The target is a metal-dependent transcriptional regulator from Staphylococcus.

Target sequence: MITDAQKKYLKIIFQLGGDIELVSNKMLSKKLGAAPPSISQMLDRLTEAGFVKSEHYRGVMLTKKGLTYTIEMTNNHEIIKAFFIKVLKVLLQSKKI

Starting nanobody (VHH) binder, numbered sequentially along the chain: QVQLVESGGALVQPGGSLRLSCAASGFTSRINIMKWYRQAPGKEREWVAGIALIVPRTLYEDSVEGRFTISRDDARNTVYLQMNSLKPEDTAVYYCAATEYYDDDGFKDYWGQGTQVTVSS

This is the structural model for those sequences.
Amino acid sequence: MITDAQKKYLKIIFQLGGDIELVSNKMLSKKLGAAPPSISQMLDRLTEAGFVKSEHYRGVMLTKKGLTYTIEMTNNHEIIKAFFIKVLKVLLQSKKI
Amino acid sequence: QVQLVESGGALVQPGGSLRLSCAASGFTSRINIMKWYRQAPGKEREWVAGIALIVPRTLYEDSVEGRFTISRDDARNTVYLQMNSLKPEDTAVYYCAATEYYDDDGFKDYWGQGTQVTVSS
């Protein structure tokens, strides 16, 4: 069972591009307003749970498990619907339907 | 066998533009991420830009944002890096990379051979 704090970290890591490239403790500290020891402790917990993978003090990326969980926990009917409507609207406008 | 082939590197003047290409072939599973890195002489390789393929989104290193654009050709499994307003500091060997999830918590990285970009008068 993952905590609300862990869920918040996963969402922020995703928002910062952690599905593409390493997210550093500095980036997380700025976004969360949290002290470095708290960031490190939480990242260790997420790593042990298999949600992120760290690279020698450079930062973390979401694993497949972490990305899937982050998408699923933000997937409810309203969030999925709003996301698809926004994506569809942008695509239609750029193609000048 | 996964292969990444970069092309488009050249000598250009400051303020010029180039488009790099990275053609990917030989994939036996879905590639999740395509990226560009660069390595200047005497420096460590650094990440430049990335594009996520399953949840489409792009991300840029701060010094190139607004000048570089990563894009994908959906039909050809090819990723581009459009580089505008080039500066001497952009001089480097540019590498294409791809990241594949091989299980729930593992990554496998693939690298191209690199293409030289030189920005000089």
């Amino acid at each position: 069972m993952i905590t609300d704090a862990q869920k918040k970290y996963l969402k922020i890591i995703f928002q910062l591009g952690g599905d593409i490239e390493l997210v550093s403790n500095k980036m997380l500290s700025k976004k969360l307003g949290a002290a470095p020891p708290s960031i490190s402790q939480m990242l260790d917990r997420l790593t042990e749970a298999g949600f992120v993978k760290s690279e020698h003090y450079r930062g973390v990326m979401l694993t497949k498990k972490g990305l899937t969980y982050t998408i699923e926990m933000t997937n409810n009917h309203e969030i999925i619907k709003a996301f698809f409507i926004k994506v569809l609207k942008v695509l239609l406008q750029s193609k000048k339907i | 066998q996964v292969q990444l082939v970069e092309s488009g590197g050249a000598l250009v003047q400051p303020g010029g533009s180039l488009r790099l290409s990275c053609a990917a072939s030989g994939f036996t599973s879905r590639i999740n991420i395509m990226k560009w890195y660069r390595q200047a002489p005497g420096k460590e390789r650094e990440w430049v830009a990335g594009i996520a393929l399953i949840v489409p989104r792009t991300l840029y290193e701060d010094s190139v944002e607004g000048r570089f654009t990563i894009s994908r050709d959906d039909a050809r499994n090819t990723v581009y890096l459009q580089m505008n307003s080039l500066k001497p500091e952009d001089t480097a060997v540019y590498y294409c990379a791809a990241t594949e999830y091989y299980d729930d918590d593992g990554f496998k990285d693939y690298w191209g051979q690199g293409t030289q970009v030189t920005v000089s008068s």

All structures and binding changes described here are computational predictions, not experimental observations.

## Design 1: p.Ile33Val

The change p.Ile33Val, in the binder's CDR1 loop, is predicted to improve binding. Isoleucine rests against target Ile20, and valine, one carbon smaller, keeps that hydrophobic contact. Since the partner is the same, the contacts alone do not explain the gain. This variant becomes the working design, the best so far and the basis for the next change.

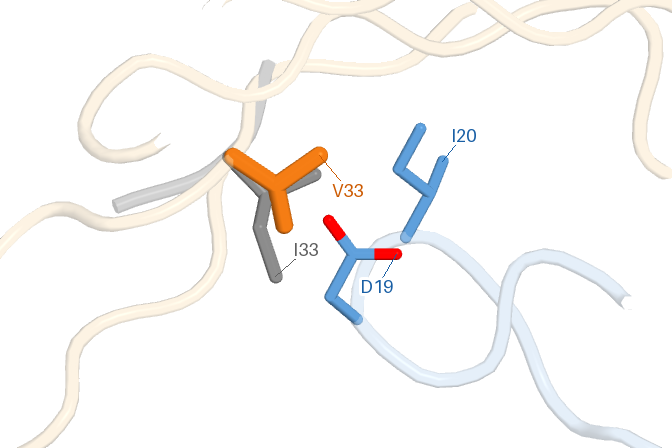
The site of p.Ile33Val near target Asp19 and Ile20, with the old binder laid onto the new pose (old side chain gray, new one orange, target residues blue). These views use one predicted model apiece and draw its polar contacts as dashes; the discussion ignores those that don't recur across predictions.

## Design 2: p.Val33Ser and p.Tyr101Gly

With p.Val33Ser in CDR1 and p.Tyr101Gly in CDR3, the modelled interaction gets weaker. Ser33 still touches target Ile20 and adds a hydrogen bond to its backbone. Glycine, however, replaces neither the hydrogen bond from Tyr101 to the target's Leu62 backbone nor its packing against Thr63 and Lys64.

Nearby, binder Asp104 loses its backbone hydrogen bonds to target Lys64 and Lys65. A loosened CDR3 may outweigh new packing by binder Lys35 and Tyr102, although the two changes cannot be separated. The working design keeps Val33 and Tyr101.

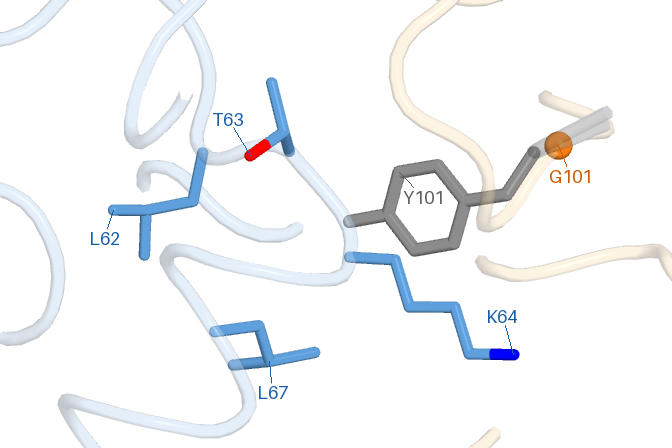
The change p.Tyr101Gly beside target Leu62, Thr63, Lys64 and Leu67.

## Design 3: p.Arg57Asn

In CDR2, p.Arg57Asn is predicted to destabilize the complex severely. Arg57 lies against target Phe14 and Asp19, donating a hydrogen bond to the backbone of the first and forming a salt bridge with the second. With asparagine, the binder cannot be placed reliably on the target. A short, neutral amide probably lacks the reach and charge this site needs, and Arg57 stays.

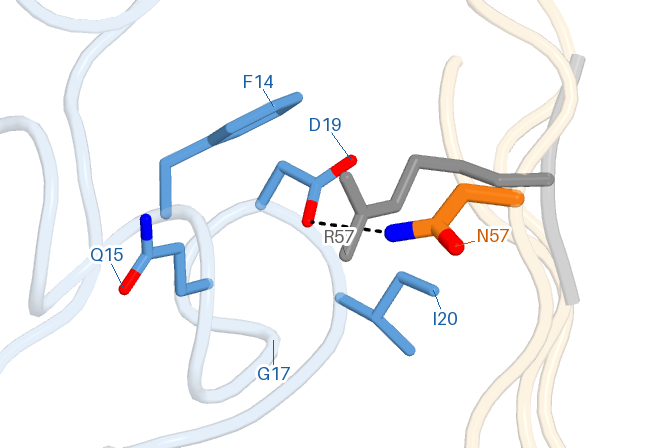
The change p.Arg57Asn with target Phe14, Gln15, Gly17, Asp19 and Ile20.

## Design 4: p.Lys35Arg and p.Ile54Ser

Predicted affinity is much lower when p.Lys35Arg in CDR1 is paired with p.Ile54Ser in CDR2. In the working design, Lys35 forms a salt bridge with target Glu21 and a hydrogen bond to the Ile20 backbone, while binder Ile54 contacts target Phe83. The variant has no dependable binding geometry to inspect. Either the bulkier charged group of arginine or the loss of hydrophobic surface with serine could be responsible. Neither change is kept.

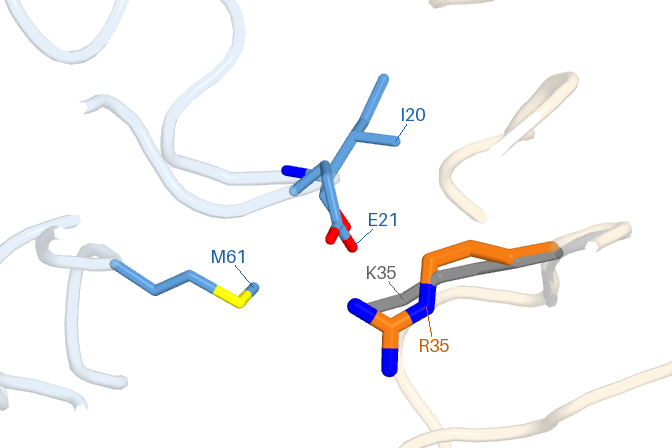
The change p.Lys35Arg near target Ile20, Glu21 and Met61, with the variant laid onto the earlier design's pose.

## Design 5: p.Val33Pro and p.Gly106Asp

Together, p.Val33Pro in CDR1 and p.Gly106Asp in CDR3 are predicted to stabilize the complex. Where Val33 touches only target Ile20, the proline ring also reaches Asp19 and Met61. Gly106 has no lasting contact, whereas aspartate lies against target Lys53 and pairs with its positive charge.

Among other adjustments, binder Asp104 gains a salt bridge to target Lys64, and binder Val55 meets target Phe14. Broader packing and better charge pairing may both contribute, so neither change earns the credit alone. Both enter the working design.

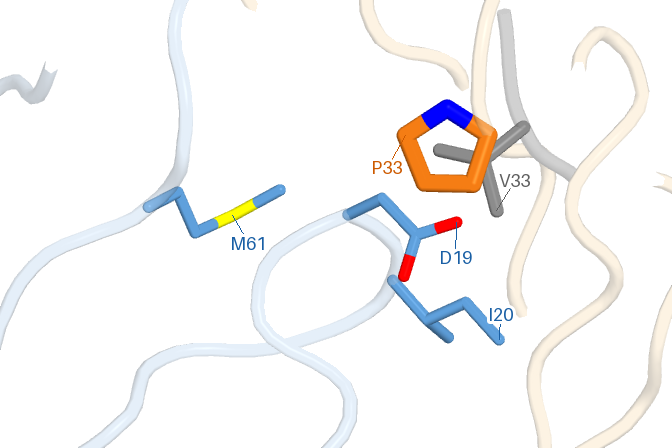
The change p.Val33Pro beside target Asp19, Ile20 and Met61.

## Design 6: p.Asp105Phe

The CDR3 change p.Asp105Phe is predicted to impair binding. Phenylalanine keeps the aspartate's contact with target Gly50 and adds one with Lys65. Meanwhile, binder Asp104 loses its salt bridge to target Lys64, and binder Pro33 parts from target Met61. Removing a negative charge near two lysines and disturbing other contacts may cost more than the ring gains. Asp105 is retained.

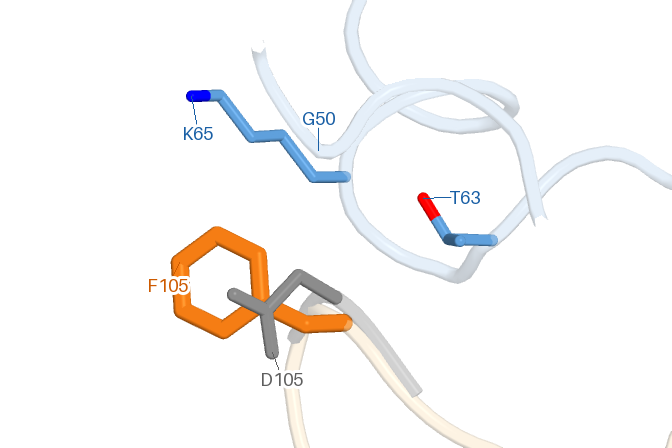
The change p.Asp105Phe with target Gly50, Thr63 and Lys65.

## Design 7: p.Leu59Trp

The modelled interaction gets much weaker with p.Leu59Trp in CDR2. Leucine sits against target Ile20, and tryptophan extends this contact to Leu16 and Gly17. These contacts do not explain the drop, though the large indole may fit poorly against this loop. Touching more residues need not mean a better fit, and the working design keeps Leu59.

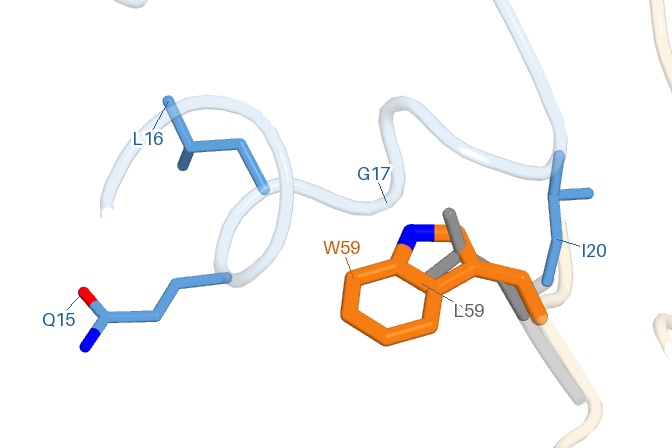
The change p.Leu59Trp near target Gln15, Leu16, Gly17 and Ile20.

## Design 8: p.Phe107Ala

In CDR3, p.Phe107Ala is predicted to be highly damaging. Phe107 nestles against target Lys53, Met61 and Thr63, and its backbone forms a hydrogen bond to Lys53. Alanine maintains none of this.

The effect spreads across all three binder loops: Pro33 loses target Met61, Ile54 loses target Leu67, and Tyr101 loses its bond to the target's Leu62 backbone. This suggests that the ring helps seat the wider interface. Phe107 stays.

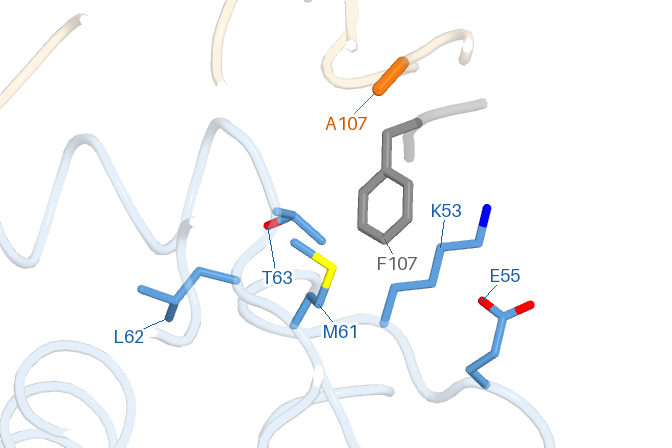
The change p.Phe107Ala with target Lys53, Glu55, Met61, Leu62 and Thr63.

## Design 9: p.Tyr101Trp

Predicted affinity is lower with the CDR3 change p.Tyr101Trp. Tryptophan preserves the tyrosine's packing against target Lys64 and Leu67, but gives up the Thr63 contact and the hydrogen bond to the Leu62 backbone. Binder Tyr37 gains packing against target Glu21. An aromatic ring alone seems insufficient at position 101, probably because the placement of the tyrosine hydroxyl matters. The change is dropped.

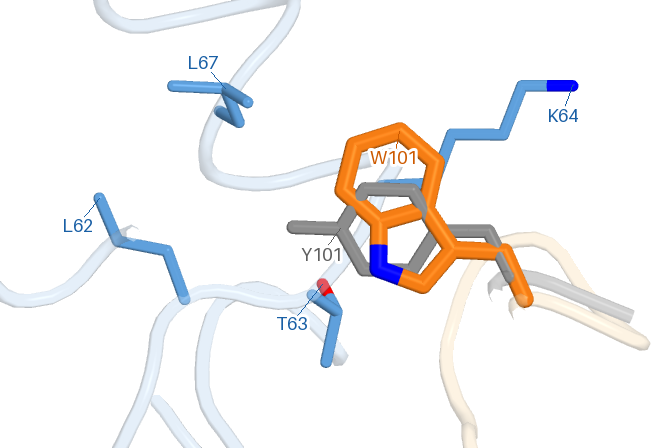
The change p.Tyr101Trp beside target Leu62, Thr63, Lys64 and Leu67.

## Design 10: p.Ala52Gly and p.Asp104Glu

Combining p.Ala52Gly in CDR2 with p.Asp104Glu in CDR3 is predicted to be advantageous. Glu104 keeps the aspartate's backbone hydrogen bonds with target Lys64 and Lys65 and its salt bridge to Lys64. The longer residue also lies against Lys64 and makes a backbone hydrogen bond to target Thr63.

Gly52 only grazes target Ile20, which alanine contacts directly. Binder Arg57 now rests on Ile20, while binder Lys35 loses its hydrogen bond there. A closer CDR3 fit is a plausible explanation, but the rearrangement around Ile20 could also contribute. Both changes join the working design.

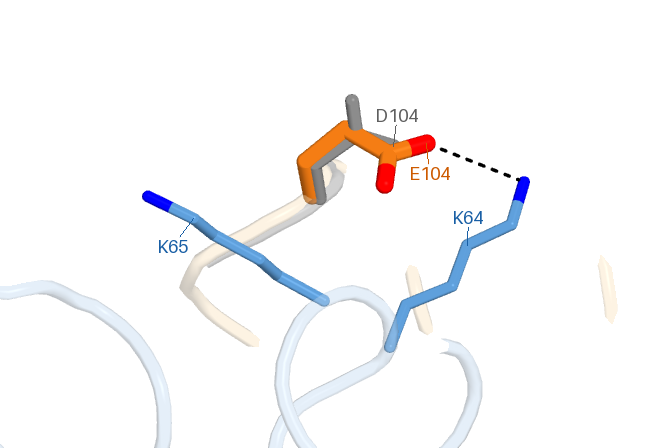
The change p.Asp104Glu with target Lys64 and Lys65.

## Design 11: p.Lys35Arg and p.Tyr101Leu

The pair p.Lys35Arg in CDR1 and p.Tyr101Leu in CDR3 is predicted to impair binding greatly. Arginine preserves the salt bridge to target Glu21. Leucine still touches target Lys64 but loses Thr63 and has no hydroxyl to offer the Leu62 backbone. Binder Glu104 also loses its packing and salt bridge with target Lys64 and its backbone bond to Lys65. The losses cluster in CDR3, which casts suspicion on leucine without isolating it. The working design is unchanged.

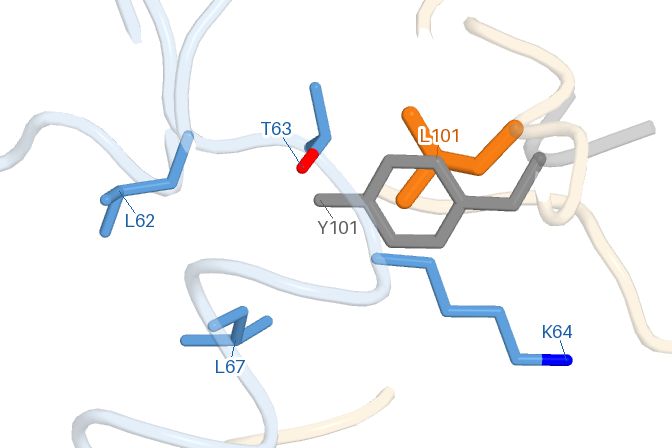
The change p.Tyr101Leu near target Leu62, Thr63, Lys64 and Leu67.

## Design 12: p.Tyr101Ser and p.Glu104Asp

Two CDR3 changes, p.Tyr101Ser and p.Glu104Asp, make the modelled interaction far weaker. Serine has a hydroxyl but is apparently too short to use it as tyrosine does, and makes no stable target contact. Asp104 merely touches target Lys65, without the glutamate's hydrogen bonds or salt bridge. Binder Asp106 and Phe107 lose contacts too.

Aspartate at 104 forms backbone bonds in earlier designs that carry Tyr101, so their loss here may reflect the missing tyrosine. Neither change is carried forward.

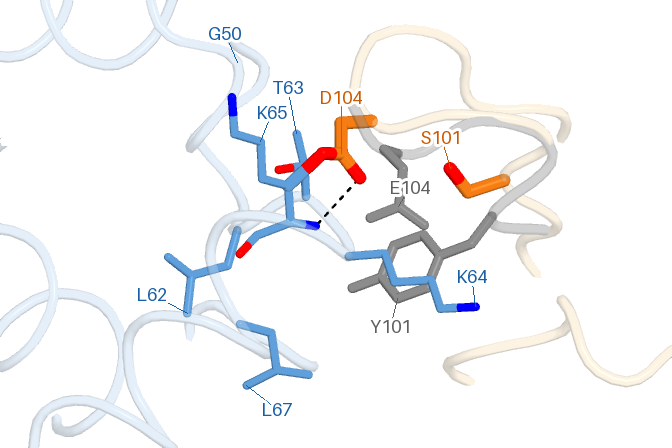
The changes p.Glu104Asp and p.Tyr101Ser with target Gly50, Leu62, Thr63, Lys64, Lys65 and Leu67.

## Design 13: p.Arg57Met

With p.Arg57Met in CDR2, predicted affinity is far lower. In the working design, Arg57 lies across target Phe14 and Ile20, bonds to the Phe14 backbone and pairs with Asp19. The methionine variant yields no trustworthy pose. Methionine is long and flexible but offers neither a charge nor a side-chain hydrogen bond donor. Taken with the asparagine result, this suggests that neither length nor polarity is enough by itself. Arg57 remains.

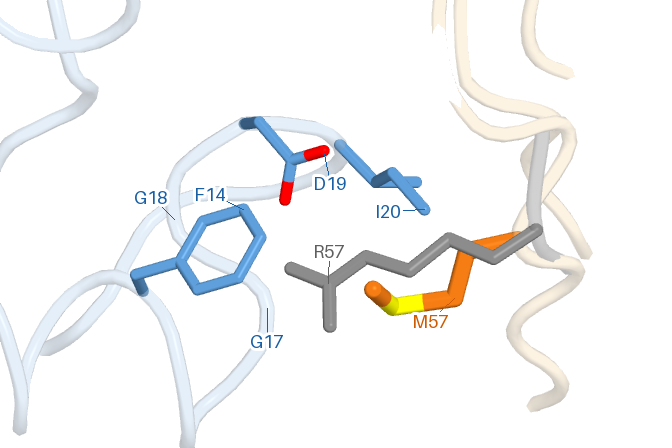
The change p.Arg57Met near target Phe14, Gly17, Gly18, Asp19 and Ile20, with the variant laid onto the earlier design's pose.

## Design 14: p.Ile54Arg

The CDR2 change p.Ile54Arg is predicted to destabilize the complex strongly. Isoleucine makes a hydrophobic contact with Leu67 on a target helix, whereas arginine only brushes target Lys64 and Thr68. Binder Pro33 also loses target Ile20, although binder Thr99 picks up target Met61. A long, positive side chain probably suits this nonpolar spot poorly, especially with a lysine nearby. The working design keeps Ile54.

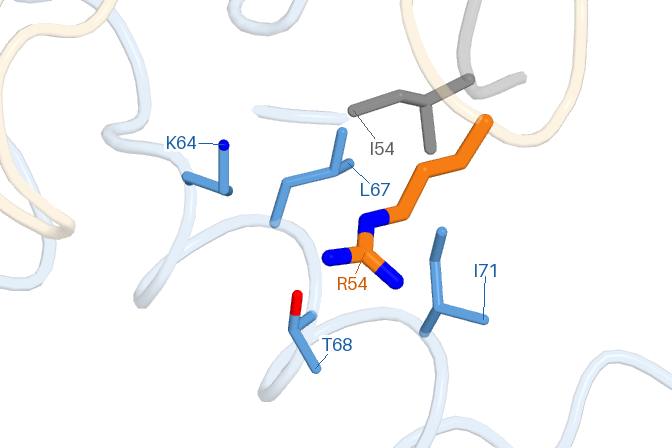
The change p.Ile54Arg beside target Lys64, Leu67, Thr68 and Ile71.

## Design 15: p.Arg57Lys and p.Asp106Ala

Making p.Arg57Lys in CDR2 alongside p.Asp106Ala in CDR3 is predicted to be very damaging. Lysine retains the hydrogen bond to the target's Phe14 backbone and the salt bridge with Asp19. Alanine forfeits the salt bridge to target Lys53 and scarcely reaches that residue or Thr63.

The binder also shifts, separating its Pro33 from target Ile20 and its Val55 from target Phe14. The lost charge pair is a likely contributor, but this design cannot show that lysine is harmless at 57. Both changes are set aside.

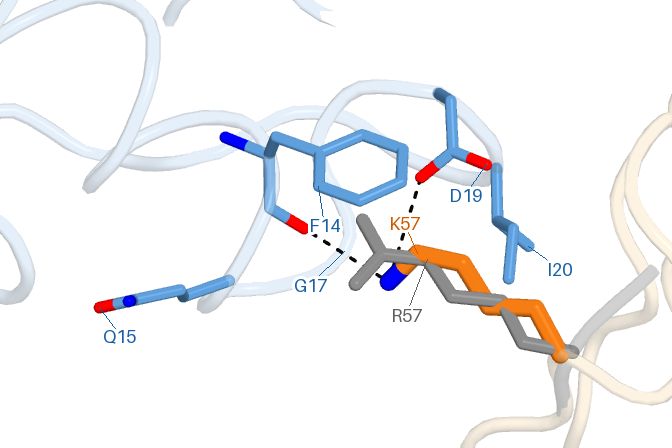
The change p.Arg57Lys near target Phe14, Gln15, Gly17, Asp19 and Ile20, with the old binder laid onto the new pose.

## Design 16: p.Tyr101Leu

On its own, p.Tyr101Leu in CDR3 makes predicted affinity much lower. Leucine again touches only target Lys64, losing Thr63 and the bond to the Leu62 backbone. Binder Glu104 loses its packing and salt bridge with Lys64, and binder Asp106 its packing against target Lys53. Leucine could therefore account for the outcome of design 11, leaving the separate effect of p.Lys35Arg unknown. Tyr101 is kept.

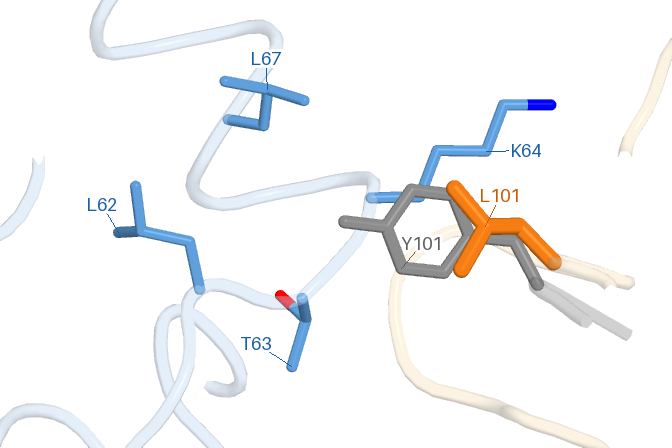
The single change p.Tyr101Leu with target Leu62, Thr63, Lys64 and Leu67.

## What the predictions favor

The best design overall is design 10, whose predicted affinity is much higher than that of the starting nanobody. It differs from the start by p.Ile33Pro, p.Ala52Gly, p.Asp104Glu and p.Gly106Asp.

Final sequence: QVQLVESGGALVQPGGSLRLSCAASGFTSRINPMKWYRQAPGKEREWVAGIGLIVPRTLYEDSVEGRFTISRDDARNTVYLQMNSLKPEDTAVYYCAATEYYDEDDFKDYWGQGTQVTVSS

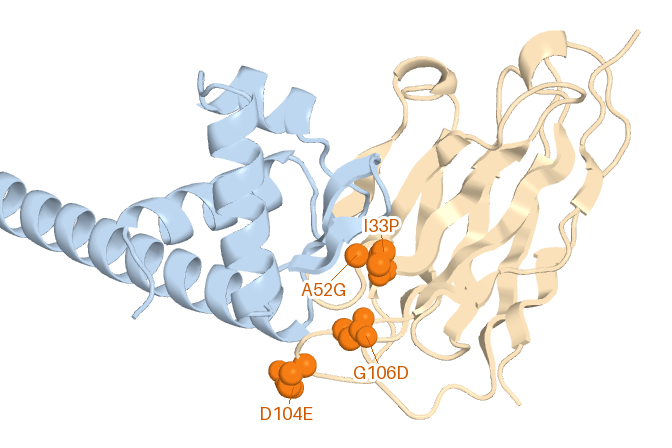
The whole final complex, with the target pale blue, the binder pale orange and the side chains that differ from the start as orange spheres.

In CDR3, the predictions favor two aromatic anchors with acidic residues between them. Tyr101 supplies a ring for packing and a hydroxyl for the target's Leu62 backbone, while Phe107 covers target Lys53, Met61 and Thr63. Binder Glu104 and Asp106 pair with target Lys64 and Lys53, respectively, and aspartate is preferred to phenylalanine at 105.

At the target's Asp19 to Glu21 loop, they favor positive charges and compact packing. Binder Arg57 pairs with target Asp19 and bonds to the Phe14 backbone, and binder Lys35 pairs with target Glu21, supported by framework Tyr37 and Trp47. Binder Pro33 and Leu59 flank target Ile20, with Gly52 close by. On the target helix carrying Leu67, a hydrophobic partner such as binder Ile54 is preferred. Each of the four final changes arrives as part of a pair, so their individual contributions remain uncertain.

The predictions argue against a neutral residue at binder position 57, arginine at 54, tryptophan at 59, removal of the ring at 107 and replacement of Tyr101, even by another aromatic. Against this target, they favor matched charges and well-placed hydrogen bonds over added bulk.